The target is the Essential protein Yae1 N-terminal domain-containing protein of a Deltaproteobacteria bacterium: MDAYEARMKWKLDHDSALDDALTRGLKQGRAEGMEEGREQGRAEGIKKGIEKGIEKGIEKGMEKGREEGFLRSKMDIAKKMLDKGYAYDAISECTGMDVTELEKLASHR

The starting design is an 87-residue minibinder: MNREAQEIFELFEELAEESLERAKKNENPKPEQIYLDELFIYAEKYFKKKDNGDELLRLLRKIFGKTRKEVIEAAKRKRKRRRRRKS

Predicted structure:
């Protein structure tokens, strides 16, 4: 709470705090989702196979979701800047996208 | 030049607001929390290079922090309403 209200005039290190919060949130979300499902499944044998499959699926889903989240935010910035008529140089400065990527995005809308 | 930075500031505000609107429709706040965190990283990289970027970034940090908390609260309200239905 105080970190967000500390105002940016103190220039807190947002990258480190955001990365730590993101990592903890992903781990907790995985654990919470699995805990809720486990209360129902107590049958022997079948639960072991299901548990291992769920653990693998969550791990892969978190990696894929993280990669897609990075791509989505970059694409949303670029799309809005294109819609507002910004030059490719300004969009590249904001998103890191090169001209080839921006041309593909503009042609697909 | 200063006009462009103000317009890009407003663009980040719009994206944060859209993230919150999506979060109101979902019980899981995590995708929008990640989205907001990554948006802010882009904002930091952009505004650190601008002459008055520190002031705009300070305002965006407050806005994104508030929005991130609202995303969490919106998900809590949705979960609470669903639990009441499942009596």
């Amino acid at each position: 709470m105080d970190a967000y209200e500390a105002r940016m005039k103190w220039k807190l290190d947002h990258d480190s705090a955001l990365d730590d919060a993101l990592t903890r949130g992903l781990k907790q979300g995985r654990a919470e989702g699995m805990e809720e499902g486990r209360e129902q499944g107590r049958a022997e044998g079948i639960k072991k196979g299901i548990e291992k499959g769920i653990e693998k699926g969550i791990e892969k889903g978190m990696e894929k979701g993280r990669e897609e989240g990075f791509l989505r935010s970059k694409m949303d910035i670029a799309k809005k800047m294109l819609d507002k008529g910004y030059a490719y140089d300004a969009i590249s400065e904001c998103t890191g996208m090169d001209v080839t990527e921006l041309e593909k995005l503009a042609s697909h809308r | 030049m200063n006009r462009e930075a103000q317009e890009i500031f407003e663009l980040f505000e719009e994206l944060a607001e859209e993230s919150l609107e999506r979060a109101k429709k979902n019980e899981n706040p995590k995708p929008e929390q990640i989205y907001l965190d990554e948006l802010f990283i882009y904002a930091e990289k952009y505004f650190k290079k601008k002459d008055n970027g520190d002031e705009l970034l300070r305002l965006l940090r407050k806005i994104f922090g508030k929005t991130r908390k609202e995303v969490i609260e919106a998900a809590k309200r949705k979960r609470k309403r669903r639990r009441r239905r499942k009596s």

The site is mostly helical. Target Phe70, Ile77 and Met81 offer nonpolar surface among the charged Arg72, Asp76 and Lys80, followed by Tyr86 in a loop and Glu93, Cys94 and Thr95 in a further helical stretch. The binder meets this surface with its first two helices. All structures and binding outcomes described here are computational predictions, not measurements. Each variant is made from and compared with the working design, the best so far.

## Variant 1: Arg61Glu

Arg61Glu reduces predicted binding. Binder Arg61, in helix 3, has no consistent contact with the target, yet the model cannot place the variant reliably after the charge reversal. The contacts do not explain this.

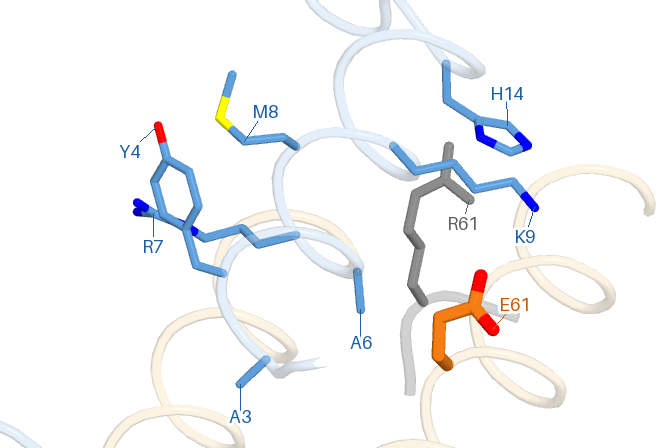
Arg61Glu, with the old side chain in gray, the new in orange, and target residues including Arg7 and Lys9 in blue. Only one of the repeated predictions is pictured each time, with dashes for its possible hydrogen bonds; the text follows the consensus of the predictions, so the two can differ.

## Variant 2: Tyr35Ile

Tyr35Ile is predicted to be deleterious. In binder helix 2, Tyr35 lies against target Arg72, Ser73 and Asp76 and hydrogen-bonds to Asp76. Isoleucine has neither the reach nor the hydroxyl, which may be why the binding mode becomes uncertain.

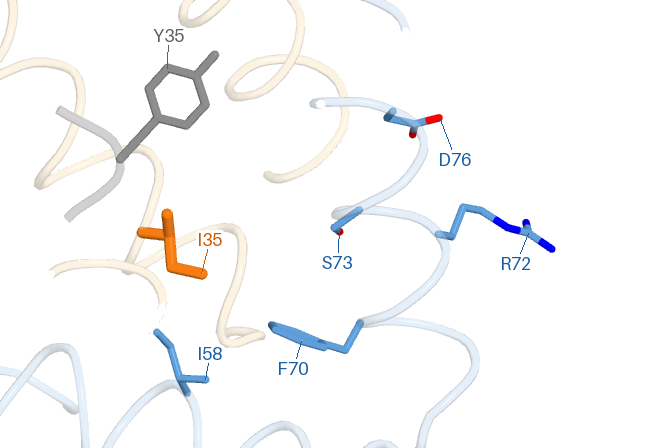
Tyr35Ile with target Arg72, Ser73 and Asp76.

## Variant 3: Phe40Trp

Phe40Trp underperforms in silico. Binder Phe40, in helix 2, does not steadily touch the target, so contacts cannot account for the variant's uncertain placement. The larger ring might disturb the binder's own packing.

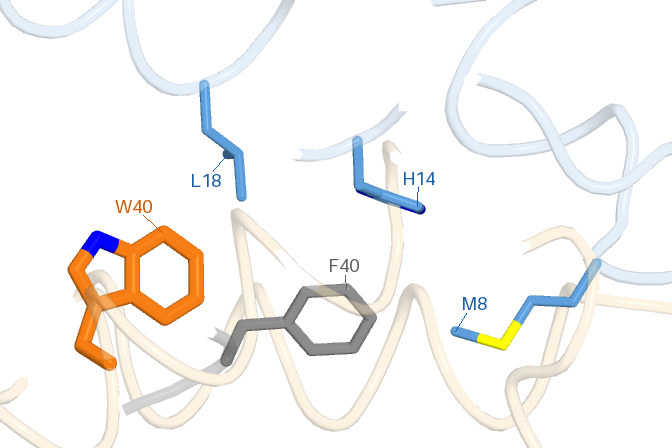
Phe40Trp overlaid on the earlier pose, with target Met8, His14 and Leu18.

## Variant 4: Tyr46Val

With Tyr46Val, the design is less likely to bind, by the model. Tyr46 in binder helix 2 rests on target Cys94. A short, branched valine probably cannot span that distance, and no dependable complex emerges.

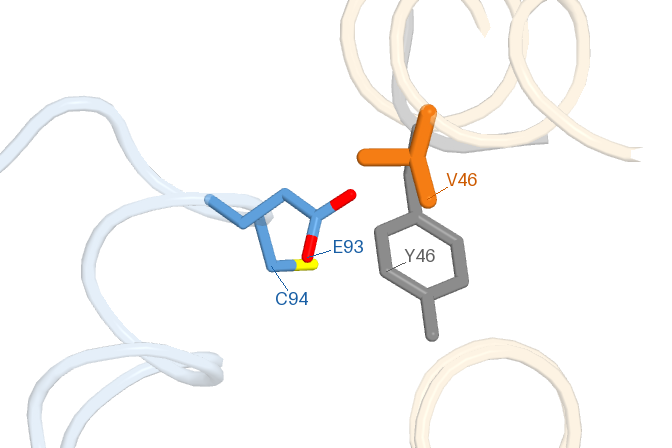
Tyr46Val overlaid on the earlier pose, with target Glu93 and Cys94.

## Variant 5: Leu11Glu/Ile34Trp

Leu11Glu/Ile34Trp reduces predicted binding. Binder Leu11, in helix 1, sits against target Lys80 and Met81, while Ile34, in helix 2, touches target Leu22. The variant's position is unresolved. Charge in a nonpolar contact or added bulk could be responsible, but the two effects cannot be separated.

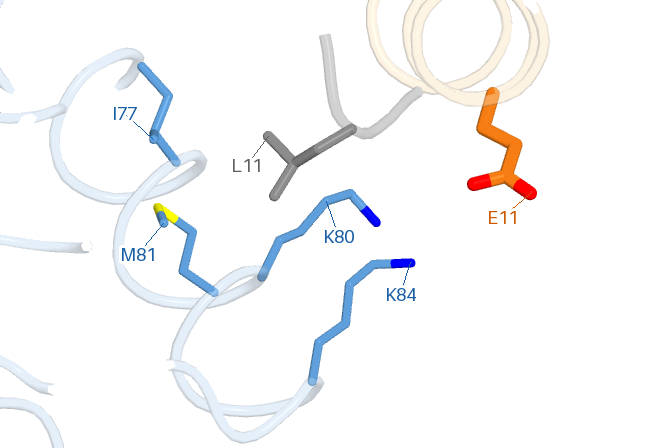
Leu11Glu overlaid on the earlier pose, with target Ile77, Lys80, Met81 and Lys84.

## Variant 6: Glu18Asn

Glu18Asn is predicted to be deleterious, so the starting sequence remains the working design. Glu18 in binder helix 1 forms a salt bridge with target Lys80. The shorter, neutral asparagine cannot pair charges, a plausible reason for the poorly defined complex.

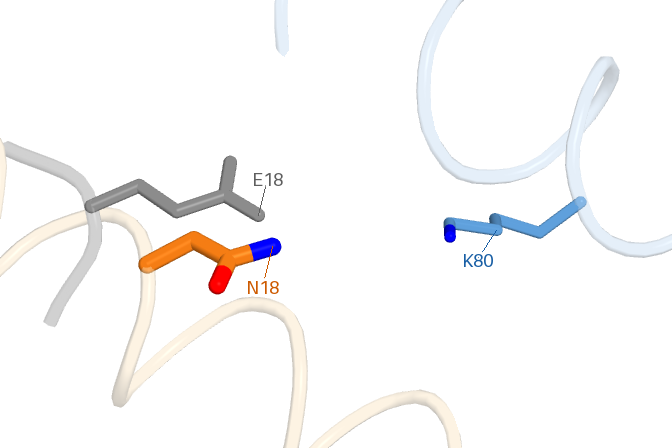
Glu18Asn with target Lys80.

## Variant 7: Glu7Asn/Asp37Glu

Glu7Asn/Asp37Glu improves predicted binding and becomes the working design. In binder helix 1, Glu7 hydrogen-bonds to target Tyr86, which Asn7 only grazes. Position 37, in helix 2, has no persistent contact before or after. The binder shifts, bringing its Tyr42 against target Ser73 and its Glu4 away from target Tyr86. The gain may come from this repositioning, and neither mutation can be credited alone.

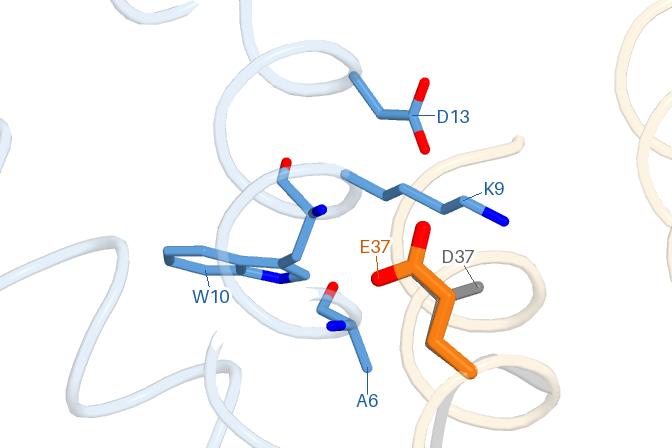
Asp37Glu, with the old binder overlaid on the new pose, and target Ala6, Lys9, Trp10 and Asp13.

## Variant 8: Ile34Phe

Ile34Phe underperforms the new working design in silico. Binder Ile34 now touches target Gly65, and phenylalanine extends this contact to Met62 and Arg66. However, binder Tyr42 loses its contact with target Ser73, suggesting that the ring gains local surface at the expense of fit further along helix 2.

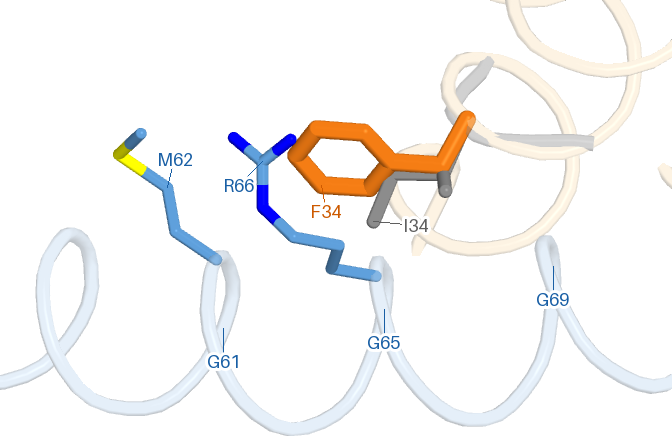
Ile34Phe, with the old binder overlaid on the new pose, and target Met62, Gly65 and Arg66.

## Variant 9: Tyr35Thr

Tyr35Thr greatly reduces predicted binding. Binder Tyr35 covers target Arg72, Ser73 and Asp76, with a hydrogen bond to Asp76 and a backbone hydrogen bond to Ser73. Threonine, like isoleucine, leaves the pose in doubt. A hydroxyl on a short, branched side chain is apparently no substitute for the long aromatic one.

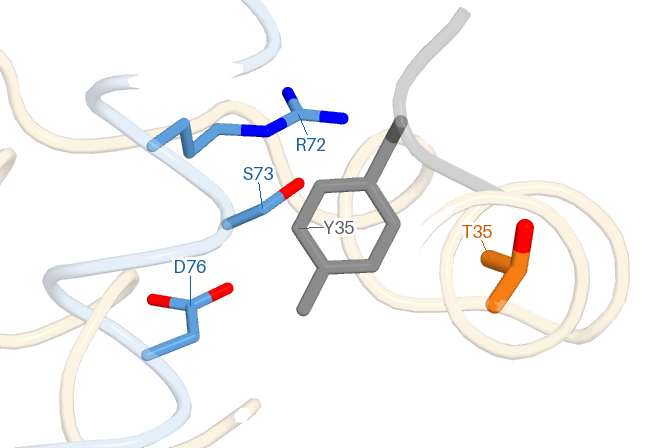
Tyr35Thr overlaid on the earlier pose, with target Arg72, Ser73 and Asp76.

## Variant 10: Glu38Arg

Glu38Arg is predicted to be strongly deleterious. Glu38 in binder helix 2 lies against target Gly69 and Phe70, whereas the arginine variant finds no convincing placement. Arginine may be too long for this spot, or its charge may be unwelcome near target Arg72 and Lys74.

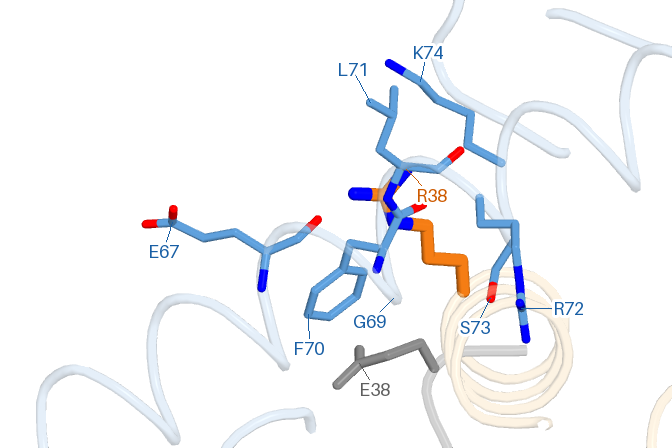
Glu38Arg overlaid on the earlier pose, with target Gly69, Phe70, Arg72 and Lys74.

## Variant 11: Ile34Phe/Tyr46Phe

Ile34Phe/Tyr46Phe is far less likely to bind, by the model. In the working design, Ile34 meets target Gly65 and Tyr46 meets target Glu93 and Cys94; the variant's contacts cannot be assigned reliably. Ile34Phe alone costs less, which suggests that the Tyr46 hydroxyl matters, at least alongside Phe34.

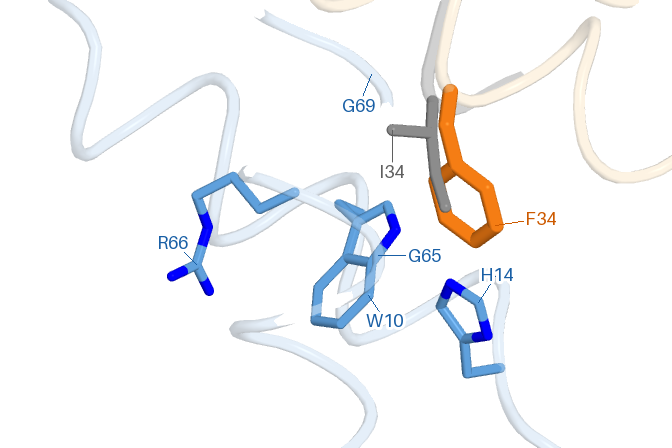
Ile34Phe overlaid on the earlier pose, with target Gly65, Arg66 and Gly69.

## Variant 12: Glu14Asn

Glu14Asn sharply reduces predicted binding. From binder helix 1, Glu14 lies along target Lys80 and forms salt bridges with both Lys80 and Lys84. Asparagine removes the charge that complements these lysines, probably explaining why the model no longer settles on a complex.

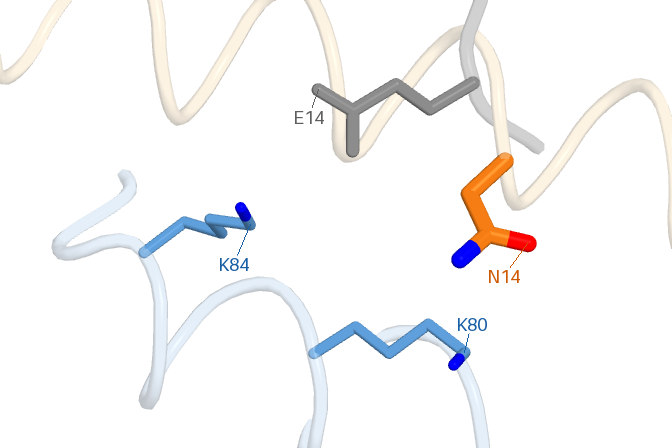
Glu14Asn with target Lys80 and Lys84.

## Variant 13: Tyr46Asn

Tyr46Asn underperforms by a wide margin in silico. The binder's tyrosine ring covers target Glu93 and Cys94, and with a small amide in its place the pose is uncertain. Together with the valine result, this points to a need for size and reach.

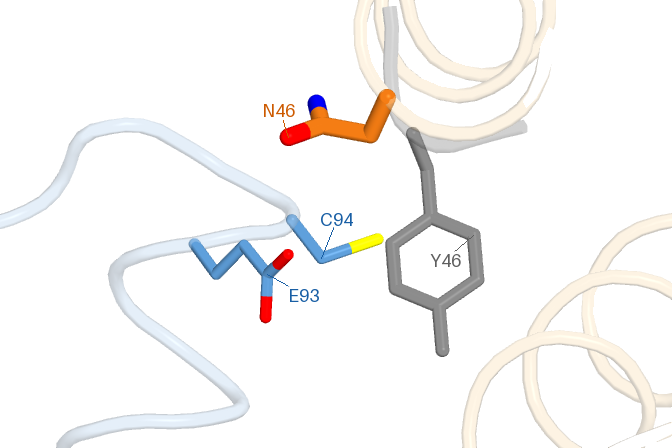
Tyr46Asn overlaid on the earlier pose, with target Glu93 and Cys94.

## Variant 14: Leu15Phe

Leu15Phe is predicted to be highly deleterious. Leu15 in binder helix 1 nestles among target Asp76, Ile77 and Lys80. Phenylalanine is also nonpolar but yields no trustworthy pose, so the space probably cannot take a larger, rigid ring.

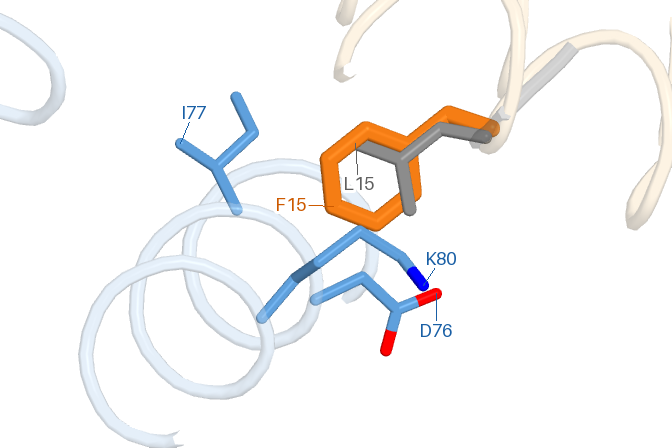
Leu15Phe overlaid on the earlier pose, with target Asp76, Ile77 and Lys80.

## Variant 15: Tyr42Val

Tyr42Val makes the design much less likely to bind, by the model. Tyr42 in binder helix 2 spreads across target Phe70, Ser73, Lys74, Ile77 and Thr95. Valine would presumably leave much of that surface uncovered, and the complex becomes ill defined.

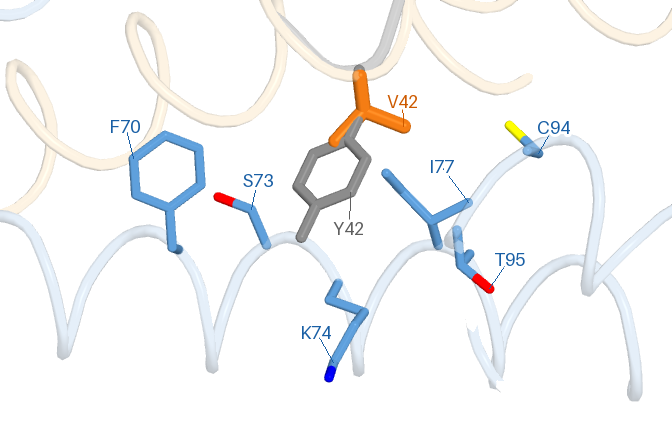
Tyr42Val overlaid on the earlier pose, with target Phe70, Lys74, Ile77 and Thr95.

## Variant 16: Glu38Gly

Glu38Gly outperforms the working design in silico and is carried forward. Binder Glu38 presses on target Gly69 and Phe70, whereas glycine only brushes Phe70 and Ser73. As the binder shifts, its Ile34 gains target Gly69 and Phe70, its Leu11 gains target Lys84, and its Tyr42 leaves Phe70. Given the arginine result, removing bulk seems to let the helices seat better, despite glycine's low helix propensity.

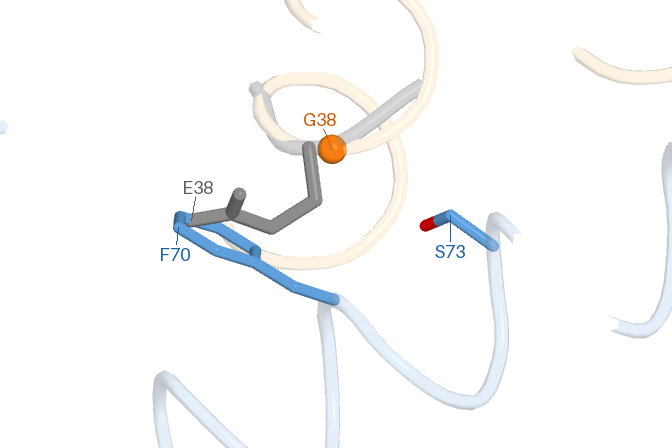
Glu38Gly, with the old binder overlaid on the new pose, and target Phe70 and Ser73.

## Variant 17: Leu11His

With Leu11His, predicted binding is greatly reduced. Binder Leu11 contacts target Met81, Lys80 and Lys84, whose long side chains offer nonpolar surface. A polar imidazole likely suits this patch poorly, as glutamate may have done, and the binder's placement is unclear.

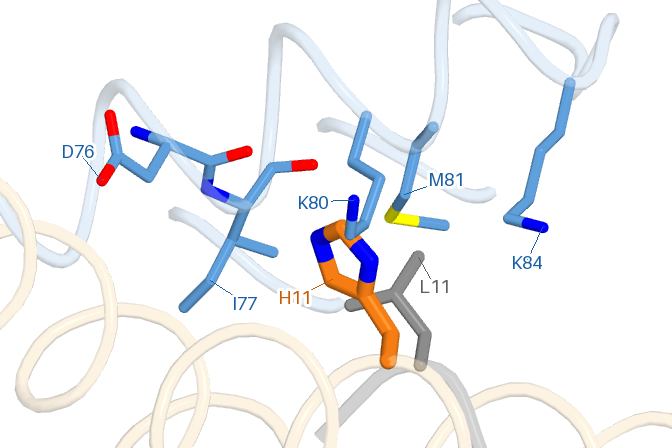
Leu11His overlaid on the earlier pose, with target Lys80, Met81 and Lys84.

## Variant 18: Arg22Met

Arg22Met is predicted to be strongly deleterious. Arg22 in binder helix 1 sits close to target Arg72, so a neutral replacement might be expected to relieve repulsion. Instead the model cannot position the variant reliably, which this contact does not explain.

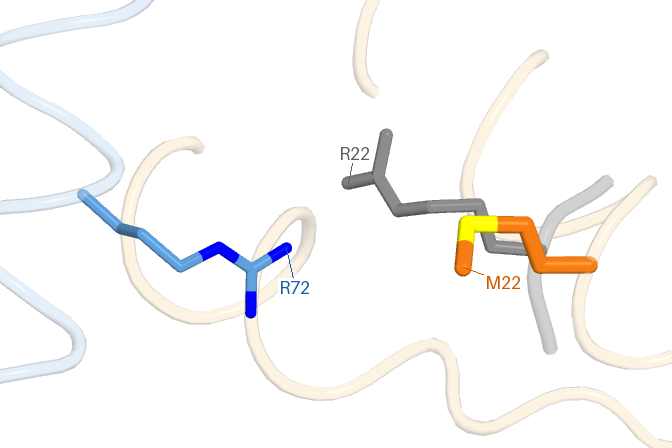
Arg22Met overlaid on the earlier pose, with target Arg72.

## Variant 19: Leu39Tyr

Leu39Tyr is predicted to be beneficial and is retained. In binder helix 2, tyrosine keeps leucine's contacts with target Ser73 and Ile77, and also reaches and hydrogen-bonds to Asp76. Binder Tyr35 gives up its Asp76 bond and its packing against Ser73, instead touching target Gly69 and hydrogen-bonding to Arg72, which loses its salt bridge to binder Glu32. The benefit plausibly comes from giving each tyrosine a polar partner while Ile77 stays covered.

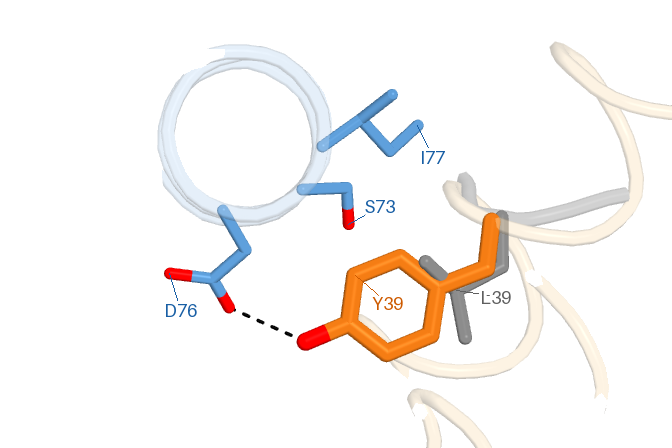
Leu39Tyr with target Ser73, Asp76 and Ile77.

## What the predictions favor

The best design carries Glu7Asn/Asp37Glu/Glu38Gly/Leu39Tyr and far outperforms the start in silico, with a confidently predicted interface: MNREAQNIFELFEELAEESLERAKKNENPKPEQIYLEGYFIYAEKYFKKKDNGDELLRLLRKIFGKTRKEVIEAAKRKRKRRRRRKS

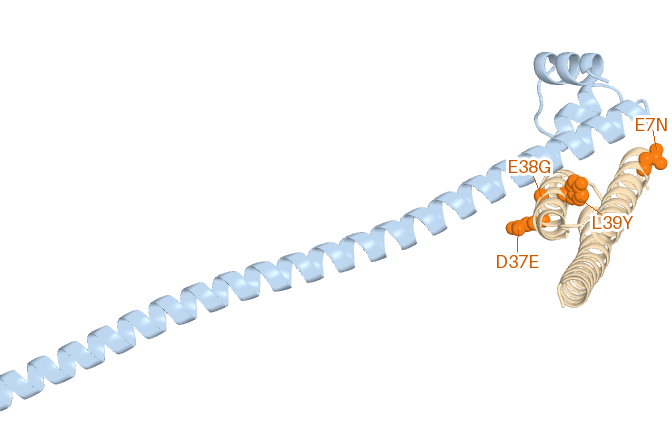
The final complex, with the target in pale blue, the binder in pale orange and the mutated side chains as orange spheres.

On binder helix 1, the predictions favor a nonpolar strip of Ile8, Leu11, Phe12 and Leu15 over target Ile77 and Met81, although positions 8 and 12 are untested. Beside it, they favor acidic residues at binder positions 14 and 18 to pair with target Lys80, with Glu14 also reaching Lys84. Binder Arg22 is worth keeping, and in the final model it forms a salt bridge with target Asp76.

On helix 2, they favor tyrosines at 35, 39, 42 and 46, which run from target Arg72 and Asp76 across Ile77 to Cys94, and a minimal residue at 38. Binder Ile34 and Ile41 meet target Phe70, and binder Glu37 ends up paired with target Arg66, though its own contribution is not isolated.

The predictions disfavor shortening the binder's interface tyrosines, neutralizing Glu14 or Glu18, making position 11 polar, and adding bulk at 15, 34 or 38. Phe40Trp and Arg61Glu show that even binder positions without steady target contacts can affect predicted binding.